Biochemist: The target is an HTH luxR-type domain-containing protein, or possibly one domain of it: MELVKHSEHDEALANTIKALATVELPRQFSALVRGLAAFDNLIIIAYHGEHRPTVLYREFTDPVVYLPMDNQYLGGAYLLDPFYHEHLKGDVRGVRRLMDVAPDHFRRTHYYNNYYKQTTLLDEVAVFATITNNITLTACFGRDRSSGSSFGKREIQALRRHEMSLSALLETHWRDYRCQDAAGASSEPLEKRLREALEQEHGIRLSPRQAEVALFILRGHSSLAIGLHLEVSTQTVKVFRRQLYAKCNISSQAELFALLMPLFARLTAHG

The starting nanobody, numbered sequentially along the chain, is: DVQLQASGGGSVQAGGSLRLSCVASQNVFRFGDTGWYRQVPGSQRERVALIFGDSTDYAGSVEGRFTISRDNAKNSIYLQMNNLKPEDSAVYYCRATARGDYWGQGTQVTVSS

In silico complex, binder last:
Amino acid sequence: MELVKHSEHDEALANTIKALATVELPRQFSALVRGLAAFDNLIIIAYHGEHRPTVLYREFTDPVVYLPMDNQYLGGAYLLDPFYHEHLKGDVRGVRRLMDVAPDHFRRTHYYNNYYKQTTLLDEVAVFATITNNITLTACFGRDRSSGSSFGKREIQALRRHEMSLSALLETHWRDYRCQDAAGASSEPLEKRLREALEQEHGIRLSPRQAEVALFILRGHSSLAIGLHLEVSTQTVKVFRRQLYAKCNISSQAELFALLMPLFARLTAHG
Amino acid sequence: DVQLQASGGGSVQAGGSLRLSCVASQNVFRFGDTGWYRQVPGSQRERVALIFGDSTDYAGSVEGRFTISRDNAKNSIYLQMNNLKPEDSAVYYCRATARGDYWGQGTQVTVSS
Repeated sequence: MELVKHSEHDEALANTIKALATVELPRQFSALVRGLAAFDNLIIIAYHGEHRPTVLYREFTDPVVYLPMDNQYLGGAYLLDPFYHEHLKGDVRGVRRLMDVAPDHFRRTHYYNNYYKQTTLLDEVAVFATITNNITLTACFGRDRSSGSSFGKREIQALRRHEMSLSALLETHWRDYRCQDAAGASSEPLEKRLREALEQEHGIRLSPRQAEVALFILRGHSSLAIGLHLEVSTQTVKVFRRQLYAKCNISSQAELFALLMPLFARLTAHG
Repeated sequence: DVQLQASGGGSVQAGGSLRLSCVASQNVFRFGDTGWYRQVPGSQRERVALIFGDSTDYAGSVEGRFTISRDNAKNSIYLQMNNLKPEDSAVYYCRATARGDYWGQGTQVTVSS
């Protein structure tokens, strides 16, 4: 039994290596990972700085999982995805499970309760590979409504035992990946561009700190966690939140989401 | 390197039809996302139609009028555009994201009243 599994894994790895630099690589990579863990869907995404991500491959049992991808996720909701934030850390590789890296109030967010629930996803694990200069490849494996269950501990352990080779396959295959939008992209941080867009389109002038707080709220950080990030008391964060909401003339995160998401869509659009 | 060649644009009267074609130098439409985008000068490029797996997705403004299709044997995708309106006038770009992110050079569509 165990010897047969090692031989099958080695053969699948060899098939994946032979597929490097061909359009067949993602399908062979999927087959390799199926020997380690069962999954209902796979999406491979390239993140480049804060720019709109590129979907490089999709595989699914039920297309419902990716129906909101093109209008919602790529249209700006990716800015709120915990996996996107792992990319922003730079030099990321190996396996991450979504709920292990998600902020403490992630399940209370408008992103989770609207976008994420539309996908029918129950669990996600991703293999990360850093290419160059803020380009990160993520191969996200999901359990959705099709199977109705999450990944087991043994499956996660199997993925982690092979995480460096899985990351290396992605890195090697996409080593020469280039983002066509990079040449015309703004070099300014998204936070600054967001503040400028808010002022231009809505007459709302946020301080840099208020814009940071707005992003932390949408991502699902508690006031305690925001205070730790900003090195201020929880009470100070509550004051910033109240000031932010007053300036925006809103009273809820859902209204903050509705205000900011159209701006994100324009700031990340193909030019 | 992968090259996408878009063609089939032109001038047509409102209510008319056009068929756009995009041929790839390699087999990149079988996997990954493939689709058509359009851009009016001074505006952002917008998605028109997308194929992913066996599924399609259309912008609301073209649904029911435009049909995307794929012929993997010819390394090609197509956009059938029916009942064209002046607001459909734009440069149309094909895109493939298999192995990388590739765009065609664009083909102009002009719809006159």

Structural biologist: All structures and binding effects here are computed, not measured.

Biochemist: What happens with D33Y in the binder's CDR1 and G53W in CDR2?

Structural biologist: The predicted effect is strongly negative. Binder D33 starts out against target V55, forming a salt bridge with R58, while binder G53 has no stable contact. The variant cannot be placed reliably. Losing the charge pair or adding bulk could be responsible.

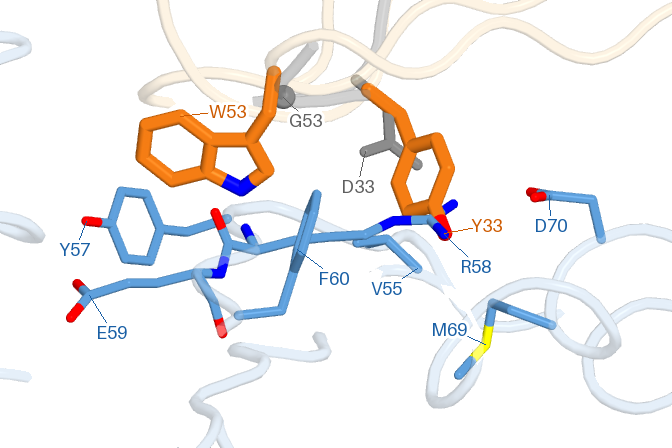
D33Y and G53W overlaid on the earlier pose near target V55, R58 and F60, with old side chains gray, new ones orange and target residues blue. The close-ups each come from a single predicted structure, whose polar contacts are dashed; the text goes by what most predictions agree on, which may be fewer bonds.

Biochemist: And F31Y in CDR1, with T97V and G100L in CDR3?

Structural biologist: The predicted effect is neutral, so we keep the starting design. Binder F31 rests against target V23, E24, R27 and Y57, whereas Y31 keeps only Y57. V97 touches target T54 and L56 but lacks the threonine's hydrogen bond to the V55 backbone. L100 reaches target D176. Gains and losses may cancel.

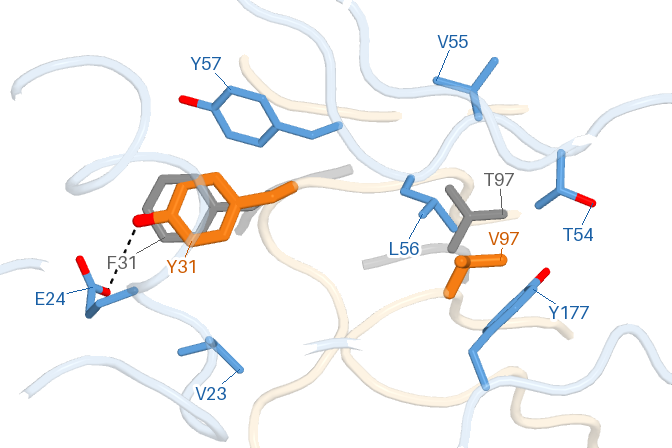
F31Y and T97V near target V23, T54, V55 and Y57.

Biochemist: What about F31Y alone?

Structural biologist: Its predicted effect is positive, and it becomes the current lead. Y31 keeps the aromatic ring against target V23 and Y57, and binder W103 gains a backbone hydrogen bond to target Q180. The local contacts don't readily explain the gain, but it suggests that T97V and G100L together offset it in the previous step.

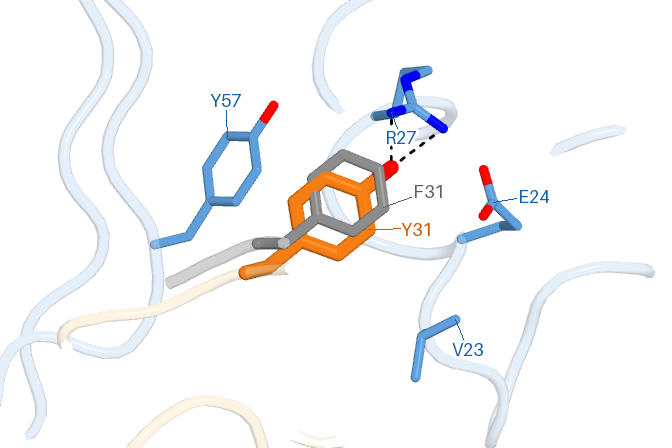
F31Y beside target V23, E24, R27 and Y57.

Biochemist: How does F52Y in CDR2 fare with T97M and D101S in CDR3?

Structural biologist: The predicted effect is sharply negative. In the current lead, binder F52 lies against target R58 and F60, T97 bonds to the target's V55 backbone, and D101 touches target T54. No dependable model of the variant emerges. Methionine lacks threonine's hydroxyl and needs more room, but no substitution can be singled out.

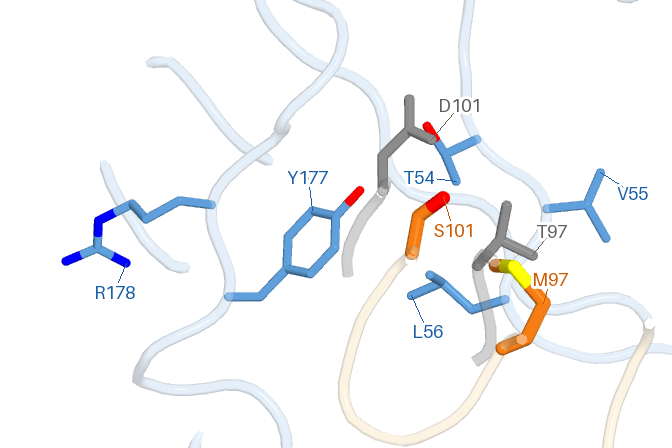
D101S and T97M near target T54, V55 and Y177.

Biochemist: And F52Y with T97I and G100P?

Structural biologist: Again the predicted effect is strongly negative, with the binder's placement uncertain. Isoleucine also removes the hydroxyl at 97. Binder G100 only grazes target Y177 and R178, but proline restricts the backbone and might reshape CDR3. The shared F52Y remains a suspect too.

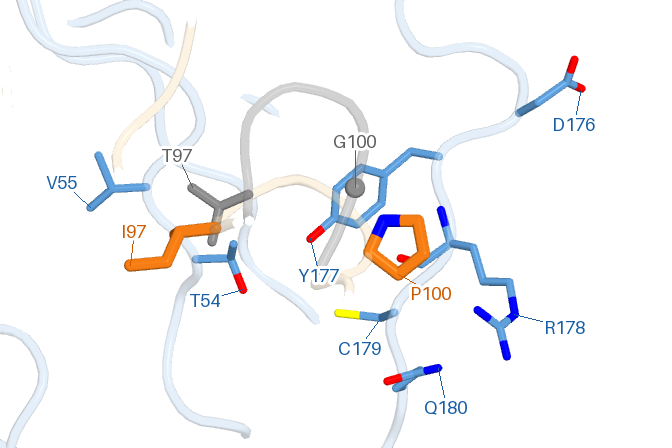
T97I and G100P overlaid on the earlier pose near target T54, V55 and Y177.

Biochemist: What do Y31H, F52Y and G100T do?

Structural biologist: Their predicted effect is neutral, and the current lead stays. H31 leaves target Y57 but hydrogen-bonds to E24 and R27. Y52 preserves the contacts with target R58 and F60, while T100 meets target Y177 and bonds to the R178 backbone. Since F52Y is tolerated here, the CDR3 substitutions look likelier to explain the two preceding steps.

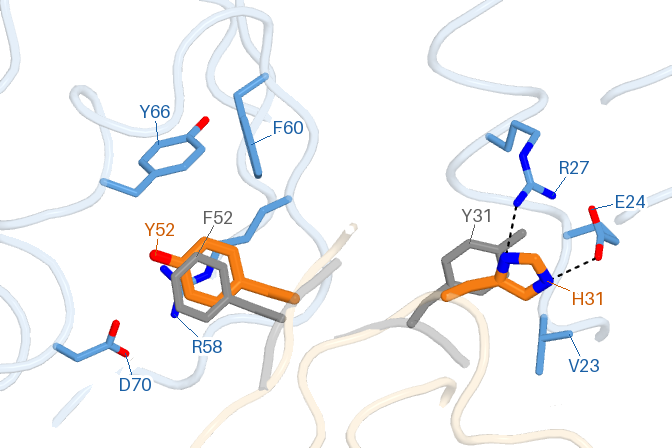
Y31H and F52Y near target E24, R27, R58 and F60.

Biochemist: What comes of Y31N, D33N and G100R?

Structural biologist: A large negative effect is predicted. N31 hydrogen-bonds to target E24 but gives up the ring's contacts with V23 and Y57. N33 stays against target V55, yet without a charge it loses the R58 salt bridge. R100 only brushes target D176 and Y177. Either CDR1 loss could contribute.

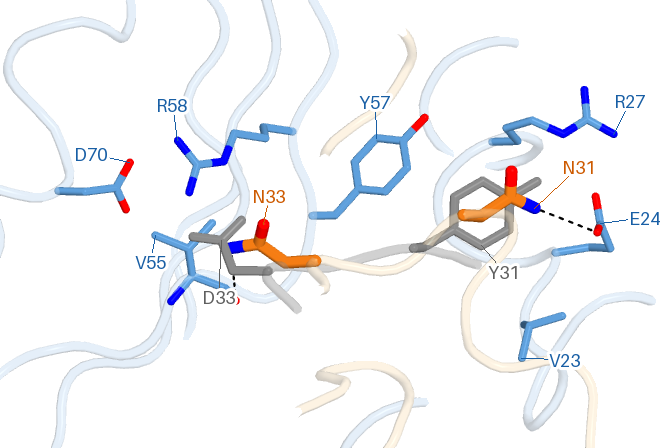
Y31N and D33N near target V23, E24, V55 and R58.

Biochemist: How about S55Y in CDR2 with R99L in CDR3?

Structural biologist: The predicted effect is positive, making this the current lead. Both old side chains only skim the target. Now binder Y55 lies against target F60 and P63, and L99 settles against target A21, T22 and V23. Both patches offer nonpolar surface, so covering them plausibly helps, though the credit cannot be divided.

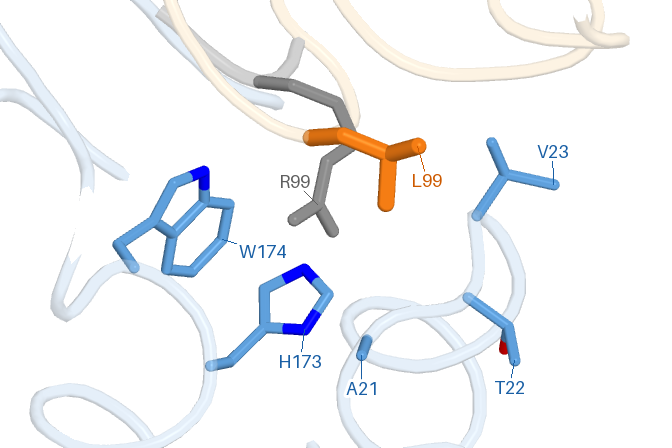
R99L beside target A21, T22, V23 and W174.

Biochemist: What does T97F do on its own?

Structural biologist: Its predicted effect is heavily negative. In the current lead, binder T97 touches target L56 and hydrogen-bonds to its backbone. Phenylalanine leaves no credible arrangement of the complex. Because the smaller valine is tolerated in an earlier combination, crowding against this target strand seems a better explanation than the lost hydroxyl alone.

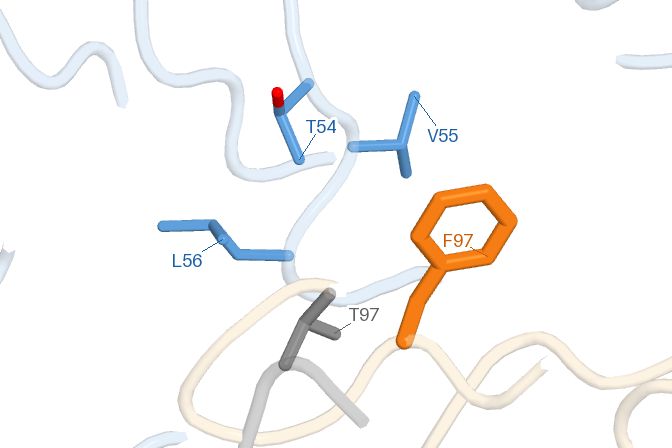
T97F beside target T54, V55 and L56.

Biochemist: And D33P together with R95K and G100N, both in CDR3?

Structural biologist: This step has a strongly negative predicted effect, and the docking becomes unreliable. Proline removes the charge that pairs binder D33 with target R58. Binder R95 hydrogen-bonds to target T54 and the G271 backbone, which the shorter lysine may not reproduce. The part played by N100 is unclear.

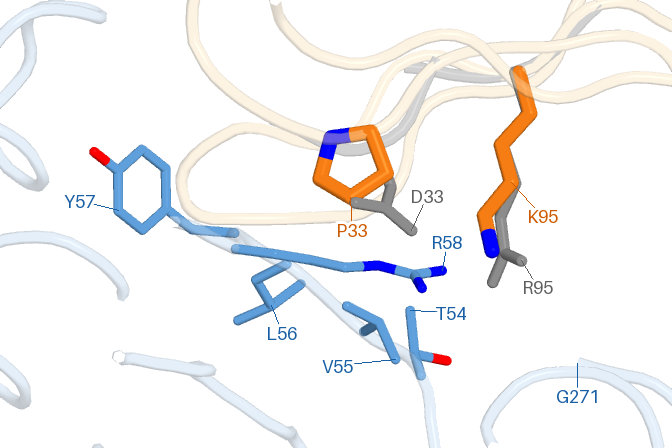
D33P and R95K overlaid on the earlier pose near target T54, R58 and G271.

Biochemist: What about R30E in CDR1, D57T in CDR2 and G100L?

Structural biologist: Together they have a positive predicted effect, and all three enter the current lead. Binder R30 only grazes target E24 by now, and E30 makes no lasting contact. T57 removes a negative charge near target D70, probably easing repulsion. L100 lies against target D176 and Y177, while binder L99 gains a backbone hydrogen bond to target W174 and loses V23. Charge relief and added contact may both help.

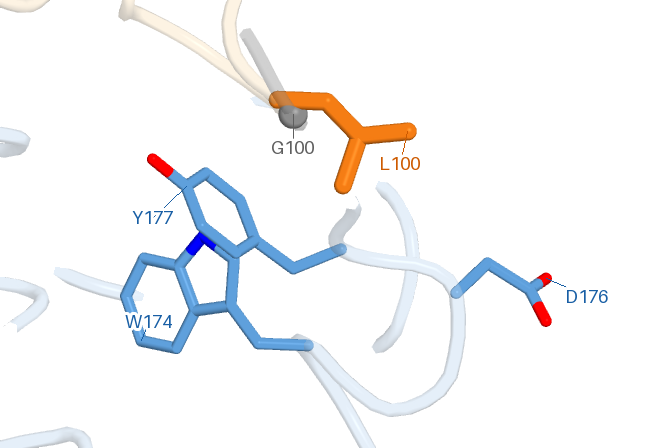
G100L beside target W174, D176 and Y177.

Biochemist: What happens with D33V alone?

Structural biologist: The predicted effect is strongly negative, with no trustworthy placement. Valine might seem to suit target V55, and it removes a charge near target D70, but it cannot pair with R58. This isolates position 33 and fits every earlier replacement there, suggesting that the salt bridge anchors the binder.

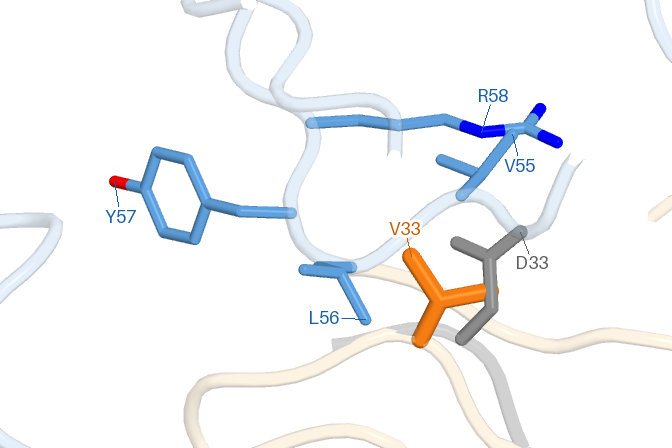
D33V beside target V55, Y57 and R58.

Biochemist: And N27Y and G32I in CDR1, with T57I?

Structural biologist: The predicted effect is essentially nil, so none is kept. Binder positions 27 and 32 go from faint contact to nothing consistent. I57 reaches target L67 and D70, and the binder shifts. Its framework R47 gains a salt bridge with target D70 but approaches the positive R58, while Y31 loses target E24. It looks like an even trade.

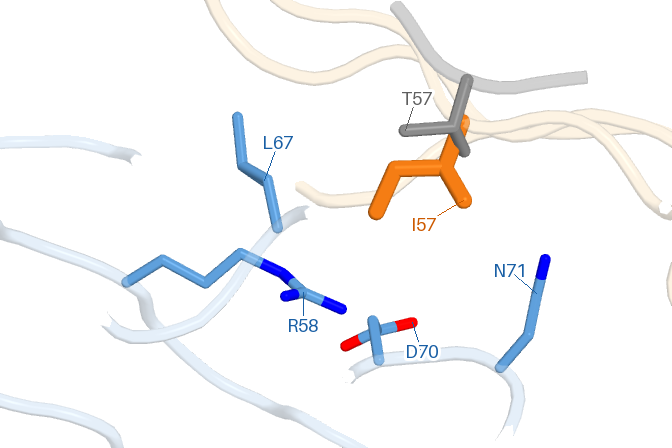
T57I near target R58, L67, D70 and N71.

Biochemist: What does Y55W do?

Structural biologist: The predicted effect is neutral, and tyrosine stays. Tryptophan rests against the same target residues, F60 and P63. Its larger ring finds no new partner, so tyrosine may already cover the useful surface.

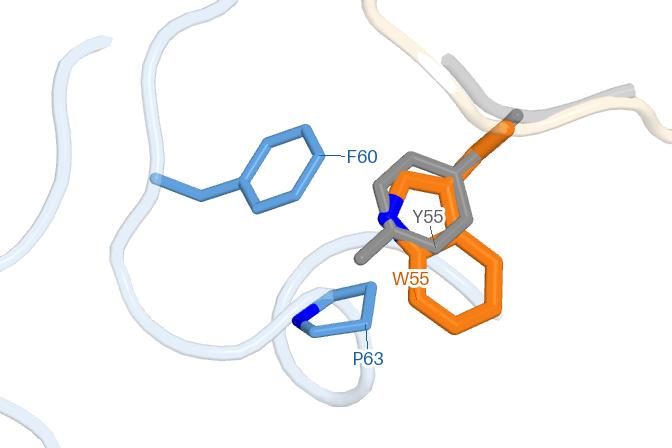
Y55W beside target F60 and P63.

Biochemist: How do Y55F and R95D fare?

Structural biologist: Their predicted effect is severely negative, and the complex cannot be modelled with confidence. Phenylalanine retains a ring that could suit target F60 and P63. Aspartate reverses the charge at binder 95 and is probably too short to keep the hydrogen bond to target T54. That makes R95D the likelier cause, though it is not isolated.

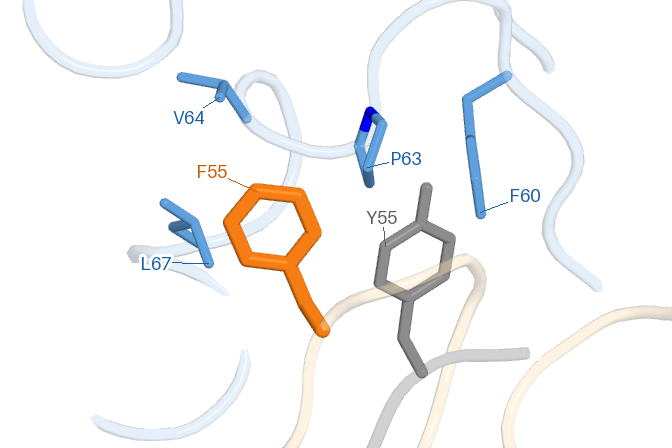
Y55F near target F60, P63 and L67.

Biochemist: And L100Y?

Structural biologist: Here the predicted effect is neutral, so leucine remains. Y100 adds target W174 to the contacts with D176 and Y177, and binder D101 regains target T54, but binder W103 loses target Q180. The extra bulk seems to redistribute contact without a net gain.

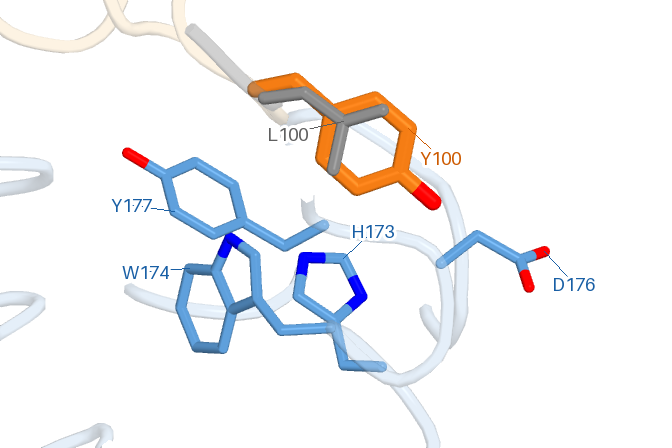
L100Y beside target W174, D176 and Y177.

Biochemist: Which design comes out best overall?

Structural biologist: The one carrying R30E, F31Y, S55Y, D57T, R99L and G100L. Its predicted effect relative to the start is strongly positive, and its interface is modelled confidently. Its sequence is: DVQLQASGGGSVQAGGSLRLSCVASQNVFEYGDTGWYRQVPGSQRERVALIFGDYTTYAGSVEGRFTISRDNAKNSIYLQMNNLKPEDSAVYYCRATALLDYWGQGTQVTVSS

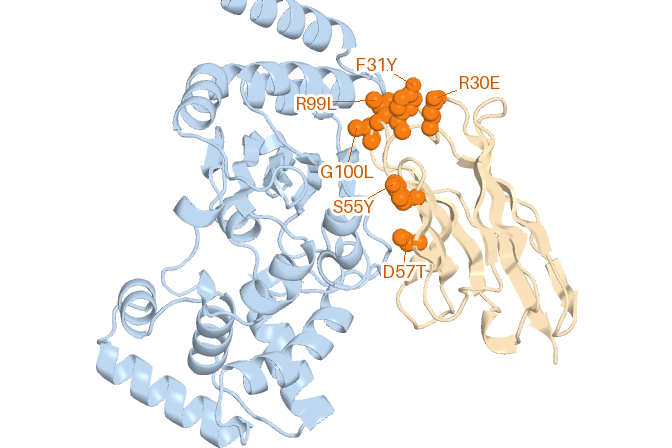
The final complex, with the target pale blue, the binder pale orange and side chains that differ from the start as orange spheres.

Biochemist: So what does this target want from a binder?

Structural biologist: The predictions favor aspartate at binder 33, paired with target R58, and a compact residue at 97, preferably threonine, against target V55 and L56. Arginine at 95, bonding to target T54, looks worth keeping, although it is never changed alone.

Around that core, they favor rings at binder 31, facing target V23 and E24, at 52, against R58 and F60, and at 55, against F60 and P63. Leucine suits binder 99 beside target A21 and T22, and 100 beside D176 and Y177. An uncharged residue at binder 57 appears to suit target D70. The support for 55, 57, 99 and 100 comes largely from combined substitutions.

They argue against removing the charge at binder 33 or crowding 97, and enlarging the side chains already chosen at 55 and 100 brings no predicted benefit.